# Mutations in a nanobody against a TNase-like protein

The starting design was a 114-residue nanobody that sat across a helical patch and the C-terminal tail of its target, a TNase-like domain-containing protein from unclassified Alphaproteobacteria.

Target: MQILLALGLALSQPQAIDGDTLRDAEGERYRVENIDAPETGPRSECPEERVLGAAATAYVAAWLQQARSVEAHPVGRRDRYGRVVARIEIDGVDLGERLITRGLAQPWRGRKATFCAGAWLLPAAR

Starting design: QVQLQESGGGLVQAGGSLRLSCAASGSTIRNAFVGWYRQAPGKQREFVAISFGDLTNYAGSVKGRFTISRDNAKNTVYLQMNSLEPEDTAVYYCNVRIDVLQYWGQGTQVTVSA

Backbone model:
Amino acid sequence: MQILLALGLALSQPQAIDGDTLRDAEGERYRVENIDAPETGPRSECPEERVLGAAATAYVAAWLQQARSVEAHPVGRRDRYGRVVARIEIDGVDLGERLITRGLAQPWRGRKATFCAGAWLLPAAR
Amino acid sequence: QVQLQESGGGLVQAGGSLRLSCAASGSTIRNAFVGWYRQAPGKQREFVAISFGDLTNYAGSVKGRFTISRDNAKNTVYLQMNSLEPEDTAVYYCNVRIDVLQYWGQGTQVTVSA
């Protein structure tokens, strides 16, 4: 039974709402665990954040359009907005990890991340 | 290894125009965030403009006067600055972000006289 409980839930026709939120065909919303994506709307702290947020959303949307399978692995809770908190895999690739390595999201560290002035980005290698 | 070289700065009278260029080498900017920042004497560096694909945004103080653009074939980023004001006087820096890495140019001086 534990092996079956570890299996992901296949999402039907998932759509990117923003960089860390998906919605399936039944209207259920999923929050990608352990990351923070840039805001696209009025809560953005700076103009760069809005562009980064739009880019993150577009990246996920394009990826979903080409995906053969999208699985959610719920952590067992909903957040305060009613979203199912889950690890999301697109064709076996961890969505949250991919966004972090592409500079389109940050790891969740217990509070809202800043996406202004590039403070989370690495300086270029010498 | 990405290197950025800004050019096009100079002295201009208020109301005038300048076009800044930032030539990138060592990697393509096609899938990069590109941007311009500026720093006036005694002030912190401030955001001016950013571009990614077809997405752009600007600081409120320059919106409608400045336009960021890029030419991917020339691997070059531009900032067209119109209706310049003395408050636009600053060193302008090109910024390129590829994934989690960011690169800065050395800057080009823009001076706007009354």

Numbering is sequential along each chain, with no antibody scheme applied. Binder Phe33 in CDR1, framework Phe47 and several CDR2 residues covered the target's helix from Pro47 to Ala55. CDR3 paired its backbone with target Leu122 and Ala124 in the tail, while binder Asp99 formed a salt bridge with target Arg102. Nothing was measured in the lab: every structure and effect here was computed.

1. Predicted status of V100G: affinity greatly diminished versus the running best, the starting design. In CDR3, Val100 had rested against target Thr101 and Leu122 and shared a backbone hydrogen bond with the latter. The glycine candidate could not be placed reliably, perhaps because glycine made this paired stretch too flexible.

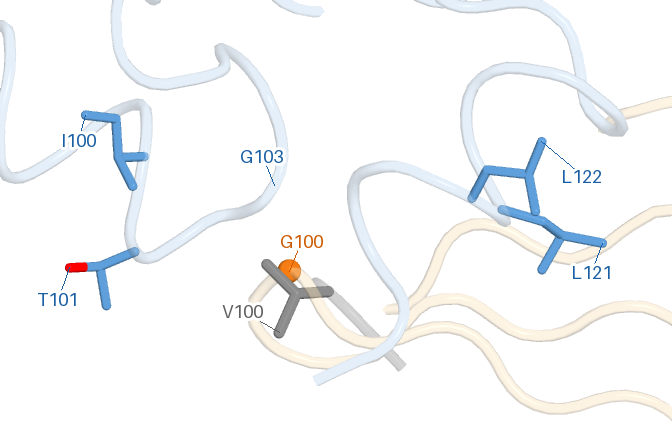
V100G near target Thr101, Leu121 and Leu122, with the old side chain gray, the new one orange and target residues blue. Only one of the repeated predictions is pictured each time, with dashes for its possible hydrogen bonds; the text follows the consensus of the predictions, so the two can differ.

2. The F52T variant looked, in prediction, like a far worse binder than the running best. Phe52 in CDR2 had covered target Ala55, whereas threonine only grazed it and Val51. Target Val51 also lost its contact with binder Phe33 and gained one with binder Asn57, suggesting that the short, branched side chain disturbed neighboring packing.

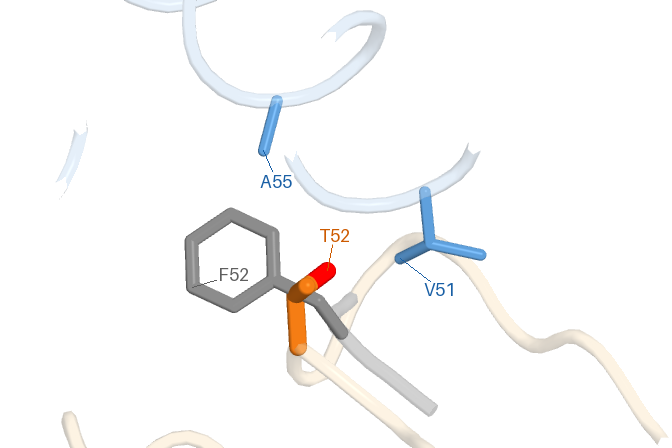
F52T beside target Val51 and Ala55.

3. L101P left the binder's modelled hold on the target much looser than that of the running best. Leu101 in CDR3 had lain against target Leu122, and with proline no dependable pose emerged. Proline lacks an amide hydrogen and restricts the backbone, which may have distorted the pairing on either side.

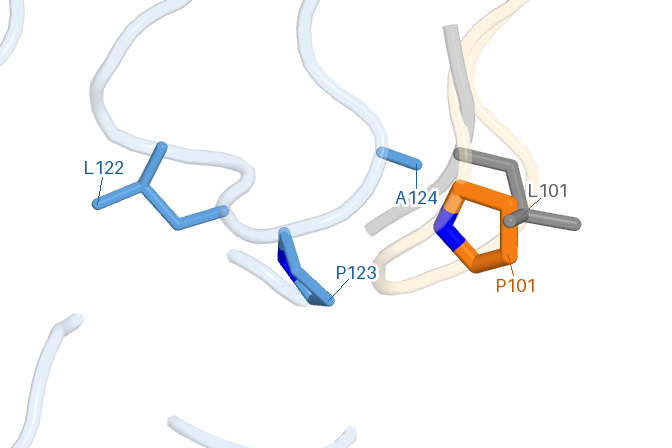
L101P with target Leu122, Pro123 and Ala124.

4. Expected consequence of N57F: greatly weakened binding. Asn57 in CDR2 had touched target Pro47 and hydrogen-bonded to its backbone. The candidate had no trustworthy placement, possibly because a bulky, nonpolar ring suited this partly polar spot poorly.

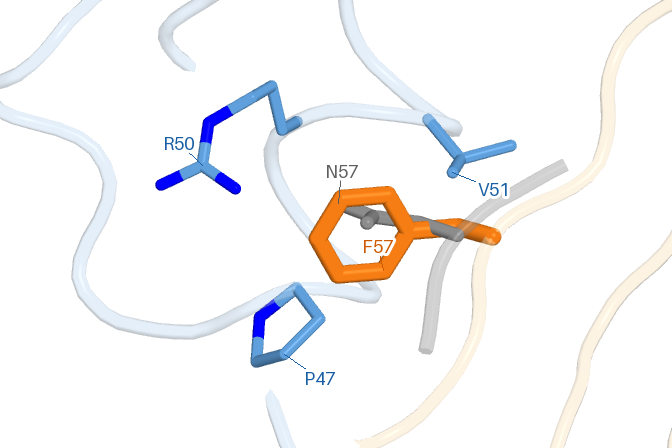
N57F near target Pro47, Arg50 and Val51.

5. If N57D+R97L were made, binding would be expected to suffer severely. Binder Asn57 had engaged target Pro47, and Arg97 in CDR3 had leaned on target Leu121. No convincing complex emerged, and this candidate alone could not show which mutation was responsible.

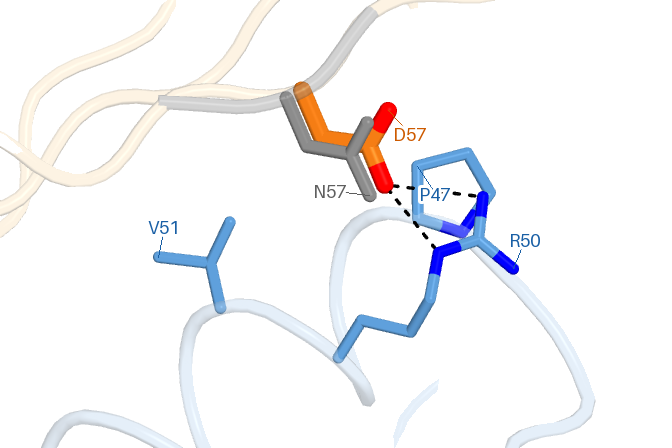
N57D, one of the pair, with target Pro47, Arg50 and Val51.

6. With F33N, computed affinity fell far below that of the running best. Phe33 in CDR1 had nestled among target Val51, Leu52, Ala55 and Leu104. A small polar amide probably could not cover this hydrophobic patch, and the binder's position became uncertain.

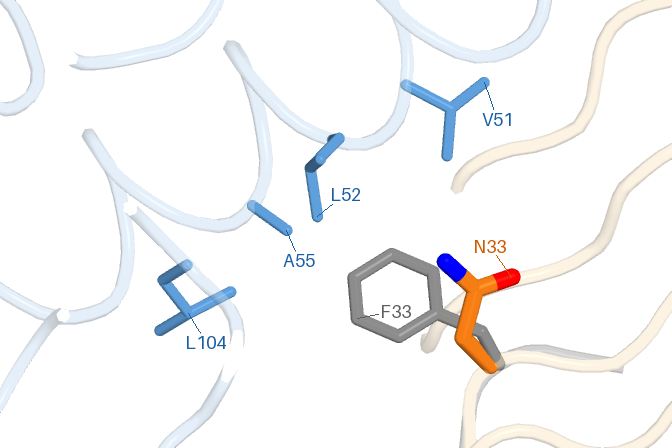
F33N laid onto the earlier design's pose, among target Val51, Leu52, Ala55 and Leu104.

7. The L101Y variant was predicted to be a better binder and became the running best. In CDR3, tyrosine lay against target Leu122 just as leucine had. Its broad ring may have covered that side chain more fully, but the unchanged contact did not itself explain the gain.

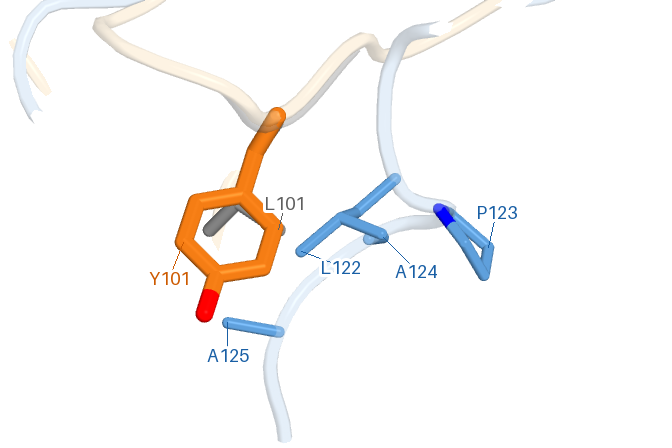
L101Y alongside target Leu122 through Ala125.

8. V100A left the predicted hold on the target about as it was, and valine was kept. Alanine gave up the packing against target Leu122 but preserved the backbone hydrogen bond. Together with the earlier glycine result, this suggested that backbone shape mattered more here than side-chain bulk.

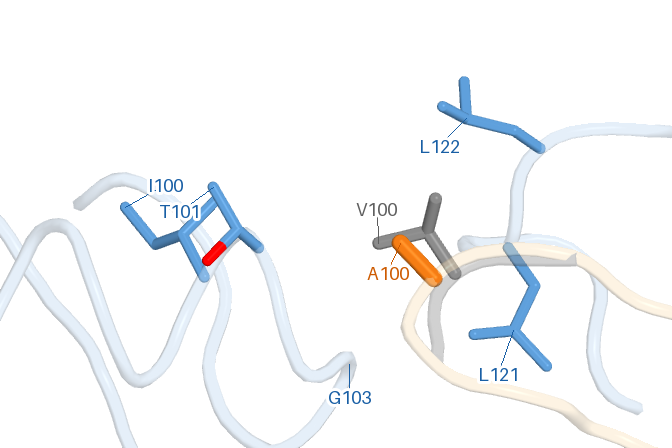
V100A near target Thr101, Leu121 and Leu122.

9. Modelled consequence of N57D: strengthened binding, so it joined L101Y in the running best. Aspartate stayed against target Pro47 and traded the hydrogen bond for a salt bridge with target Arg50, the likely source of the gain. This pointed to R97L as the problem in candidate 5, although that candidate also lacked L101Y.

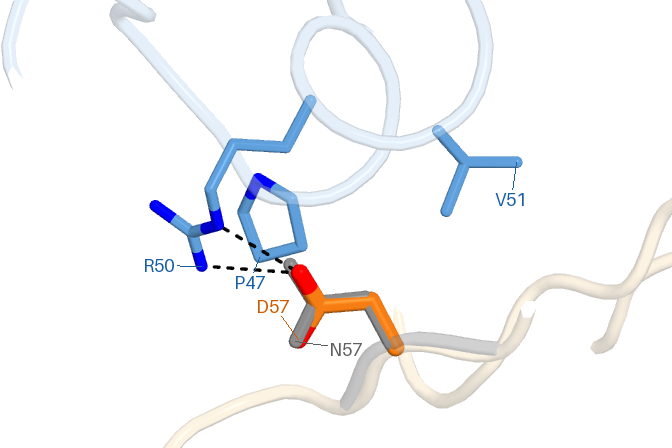
N57D beside target Pro47, Arg50 and Val51.

10. If F33Y+Y58R were made, predicted binding would be badly compromised. Of the four target residues that binder Phe33 had touched, tyrosine retained only Leu52, and binder Phe52 now met target Leu104. In CDR2, Tyr58 had brushed target Pro47, while arginine found no lasting partner. The added hydroxyl may have fitted the hydrophobic patch poorly, but neither mutation was tried alone.

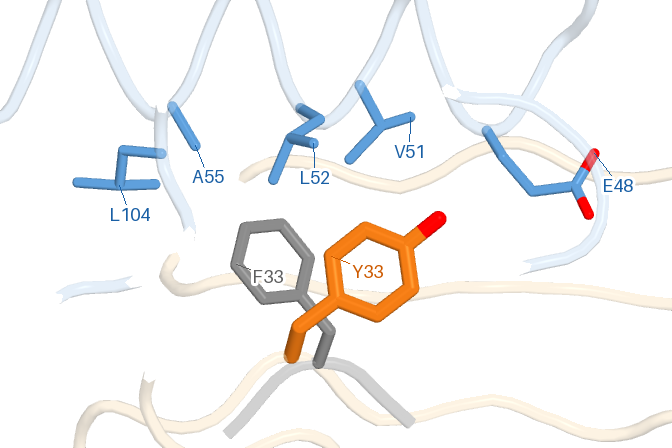
F33Y among target Glu48, Val51, Leu52, Ala55 and Leu104.

11. Predicted status of R97P+Y101I: affinity sharply diminished. In the running best, binder Arg97 hydrogen-bonded to the backbone of target Gly103 and lay against target Trp120 and Leu121, while binder Tyr101 met target Leu122 and Ala125. The candidate had no reliable pose. Losing either side chain, or constraining CDR3 with proline, could have been responsible.

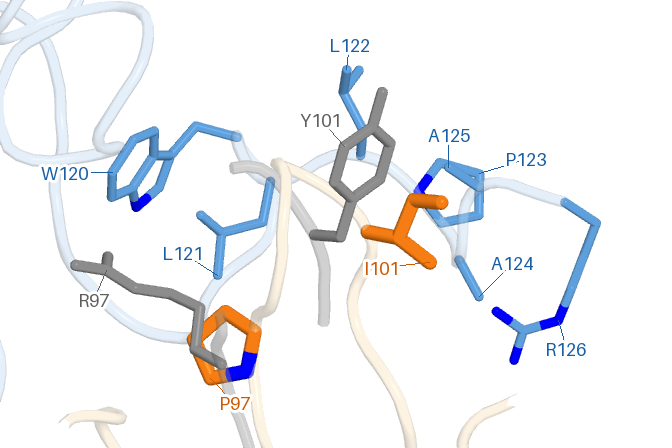
R97P+Y101I laid onto the earlier design's pose, along target Trp120 through Arg126.

12. The Q102L variant looked like a worse binder than the running best when modelled. In CDR3, leucine still touched target Leu121 and paired its backbone with target Leu122, and now Ala124 too, while binder Arg97 gained packing against target Gly103. These apparently did not make up for glutamine's hydrogen bond to the backbone of target Gly118, which a nonpolar side chain cannot form.

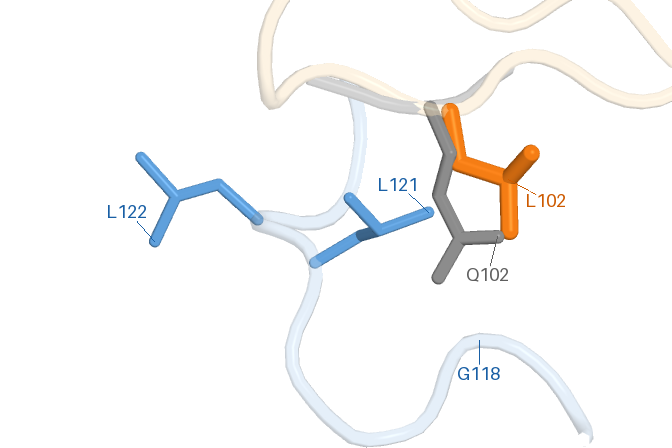
Q102L with target Gly118, Leu121 and Leu122.

13. Y101F left the computed hold essentially unchanged, and the running best kept tyrosine. Phenylalanine maintained the contact with target Leu122 and lost the one with Ala125. The ring therefore seemed to matter more than its hydroxyl.

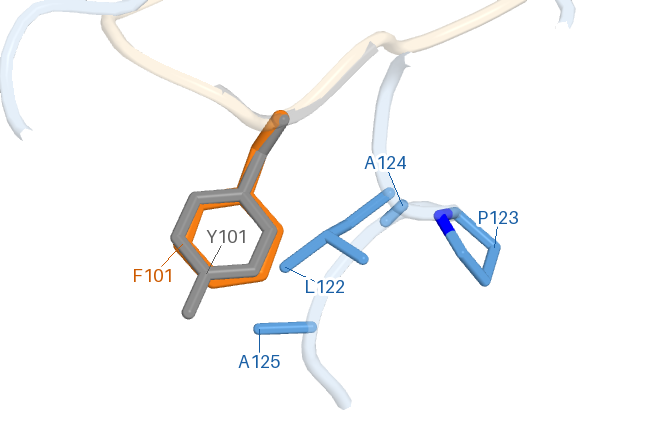
Y101F alongside target Leu122 through Ala125.

14. Expected consequence of R97V+V100Y: much weaker binding. Binder Arg97 had reached target Gly103, Trp120 and Leu121, and binder Val100 had paired with target Leu122. This candidate could not be positioned with confidence. Valine may have lacked arginine's reach, or tyrosine may have crowded the pairing; the two effects were not separated.

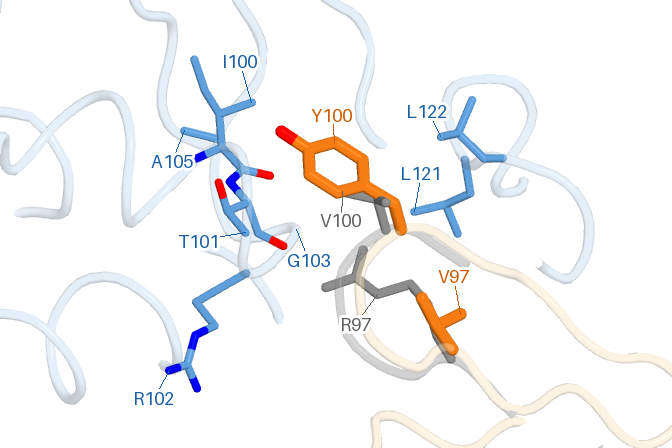
R97V+V100Y laid onto the earlier design's pose, near target Thr101, Gly103, Leu121 and Leu122.

15. If F52Q+Y103A were made, binding would be expected to improve, and both entered the running best. In CDR2, Gln52 only skimmed target Val51 and Ala55, where phenylalanine had covered Ala55. In CDR3, Ala103 kept little of tyrosine's contact with target Ala124. Binder Gln1, however, gained a backbone hydrogen bond with target Ala125. Removing the tyrosine ring may have made room for it, but neither mutation could be credited alone.

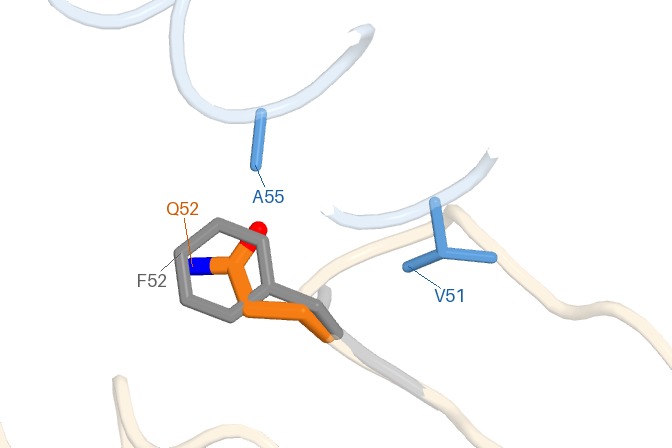
F52Q beside target Val51 and Ala55.

16. With I50T, modelled affinity dropped steeply versus the running best. Ile50 in CDR2 had pressed against target Glu48 and Val51, and threonine gave no credible placement. Being smaller and more polar, it probably covered this face of the helix less well.

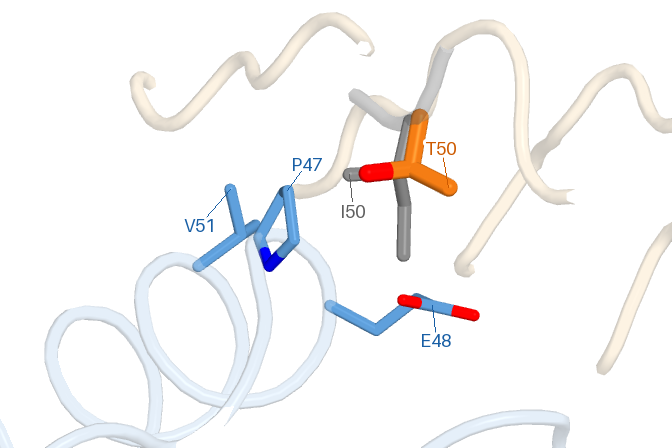
I50T laid onto the earlier design's pose, near target Pro47, Glu48 and Val51.

The best design overall was candidate 15, carrying F52Q+N57D+L101Y+Y103A. It was predicted to bind far better than the starting design, with a confidently modelled interface.

Final design: QVQLQESGGGLVQAGGSLRLSCAASGSTIRNAFVGWYRQAPGKQREFVAISQGDLTDYAGSVKGRFTISRDNAKNTVYLQMNSLEPEDTAVYYCNVRIDVYQAWGQGTQVTVSA

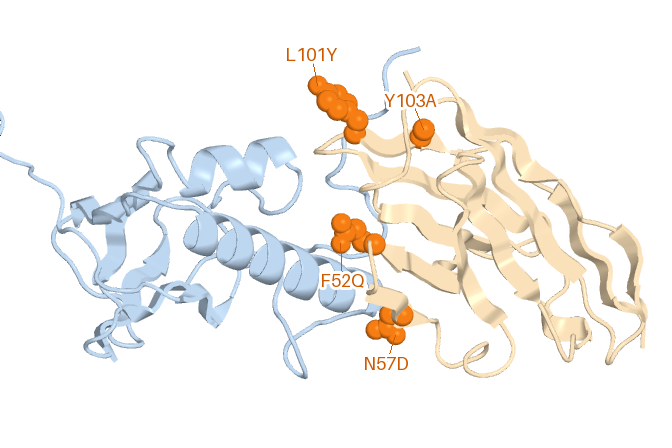
The whole final complex, with the target pale blue, the binder pale orange and side chains that differ from the start as orange spheres.

On the target's helix, the predictions favored hydrophobic cover from binder Phe33 and Ile50, with an acidic side chain at binder position 57 facing target Arg50. Smaller, polar residues at 33 or 50 and phenylalanine at 57 were disfavored. Binder position 52 did not always need a ring: threonine fared badly, but glutamine was accepted alongside Y103A.

Along the target's tail, the predictions favored a CDR3 able to pair backbones, with valine or alanine at binder position 100, an aromatic ring at 101 against target Leu122, and glutamine at 102 bonding to target Gly118. They argued against glycine at 100, proline at 101 and leucine at 102. They also favored keeping binder Arg97, although it was only ever replaced together with another mutation.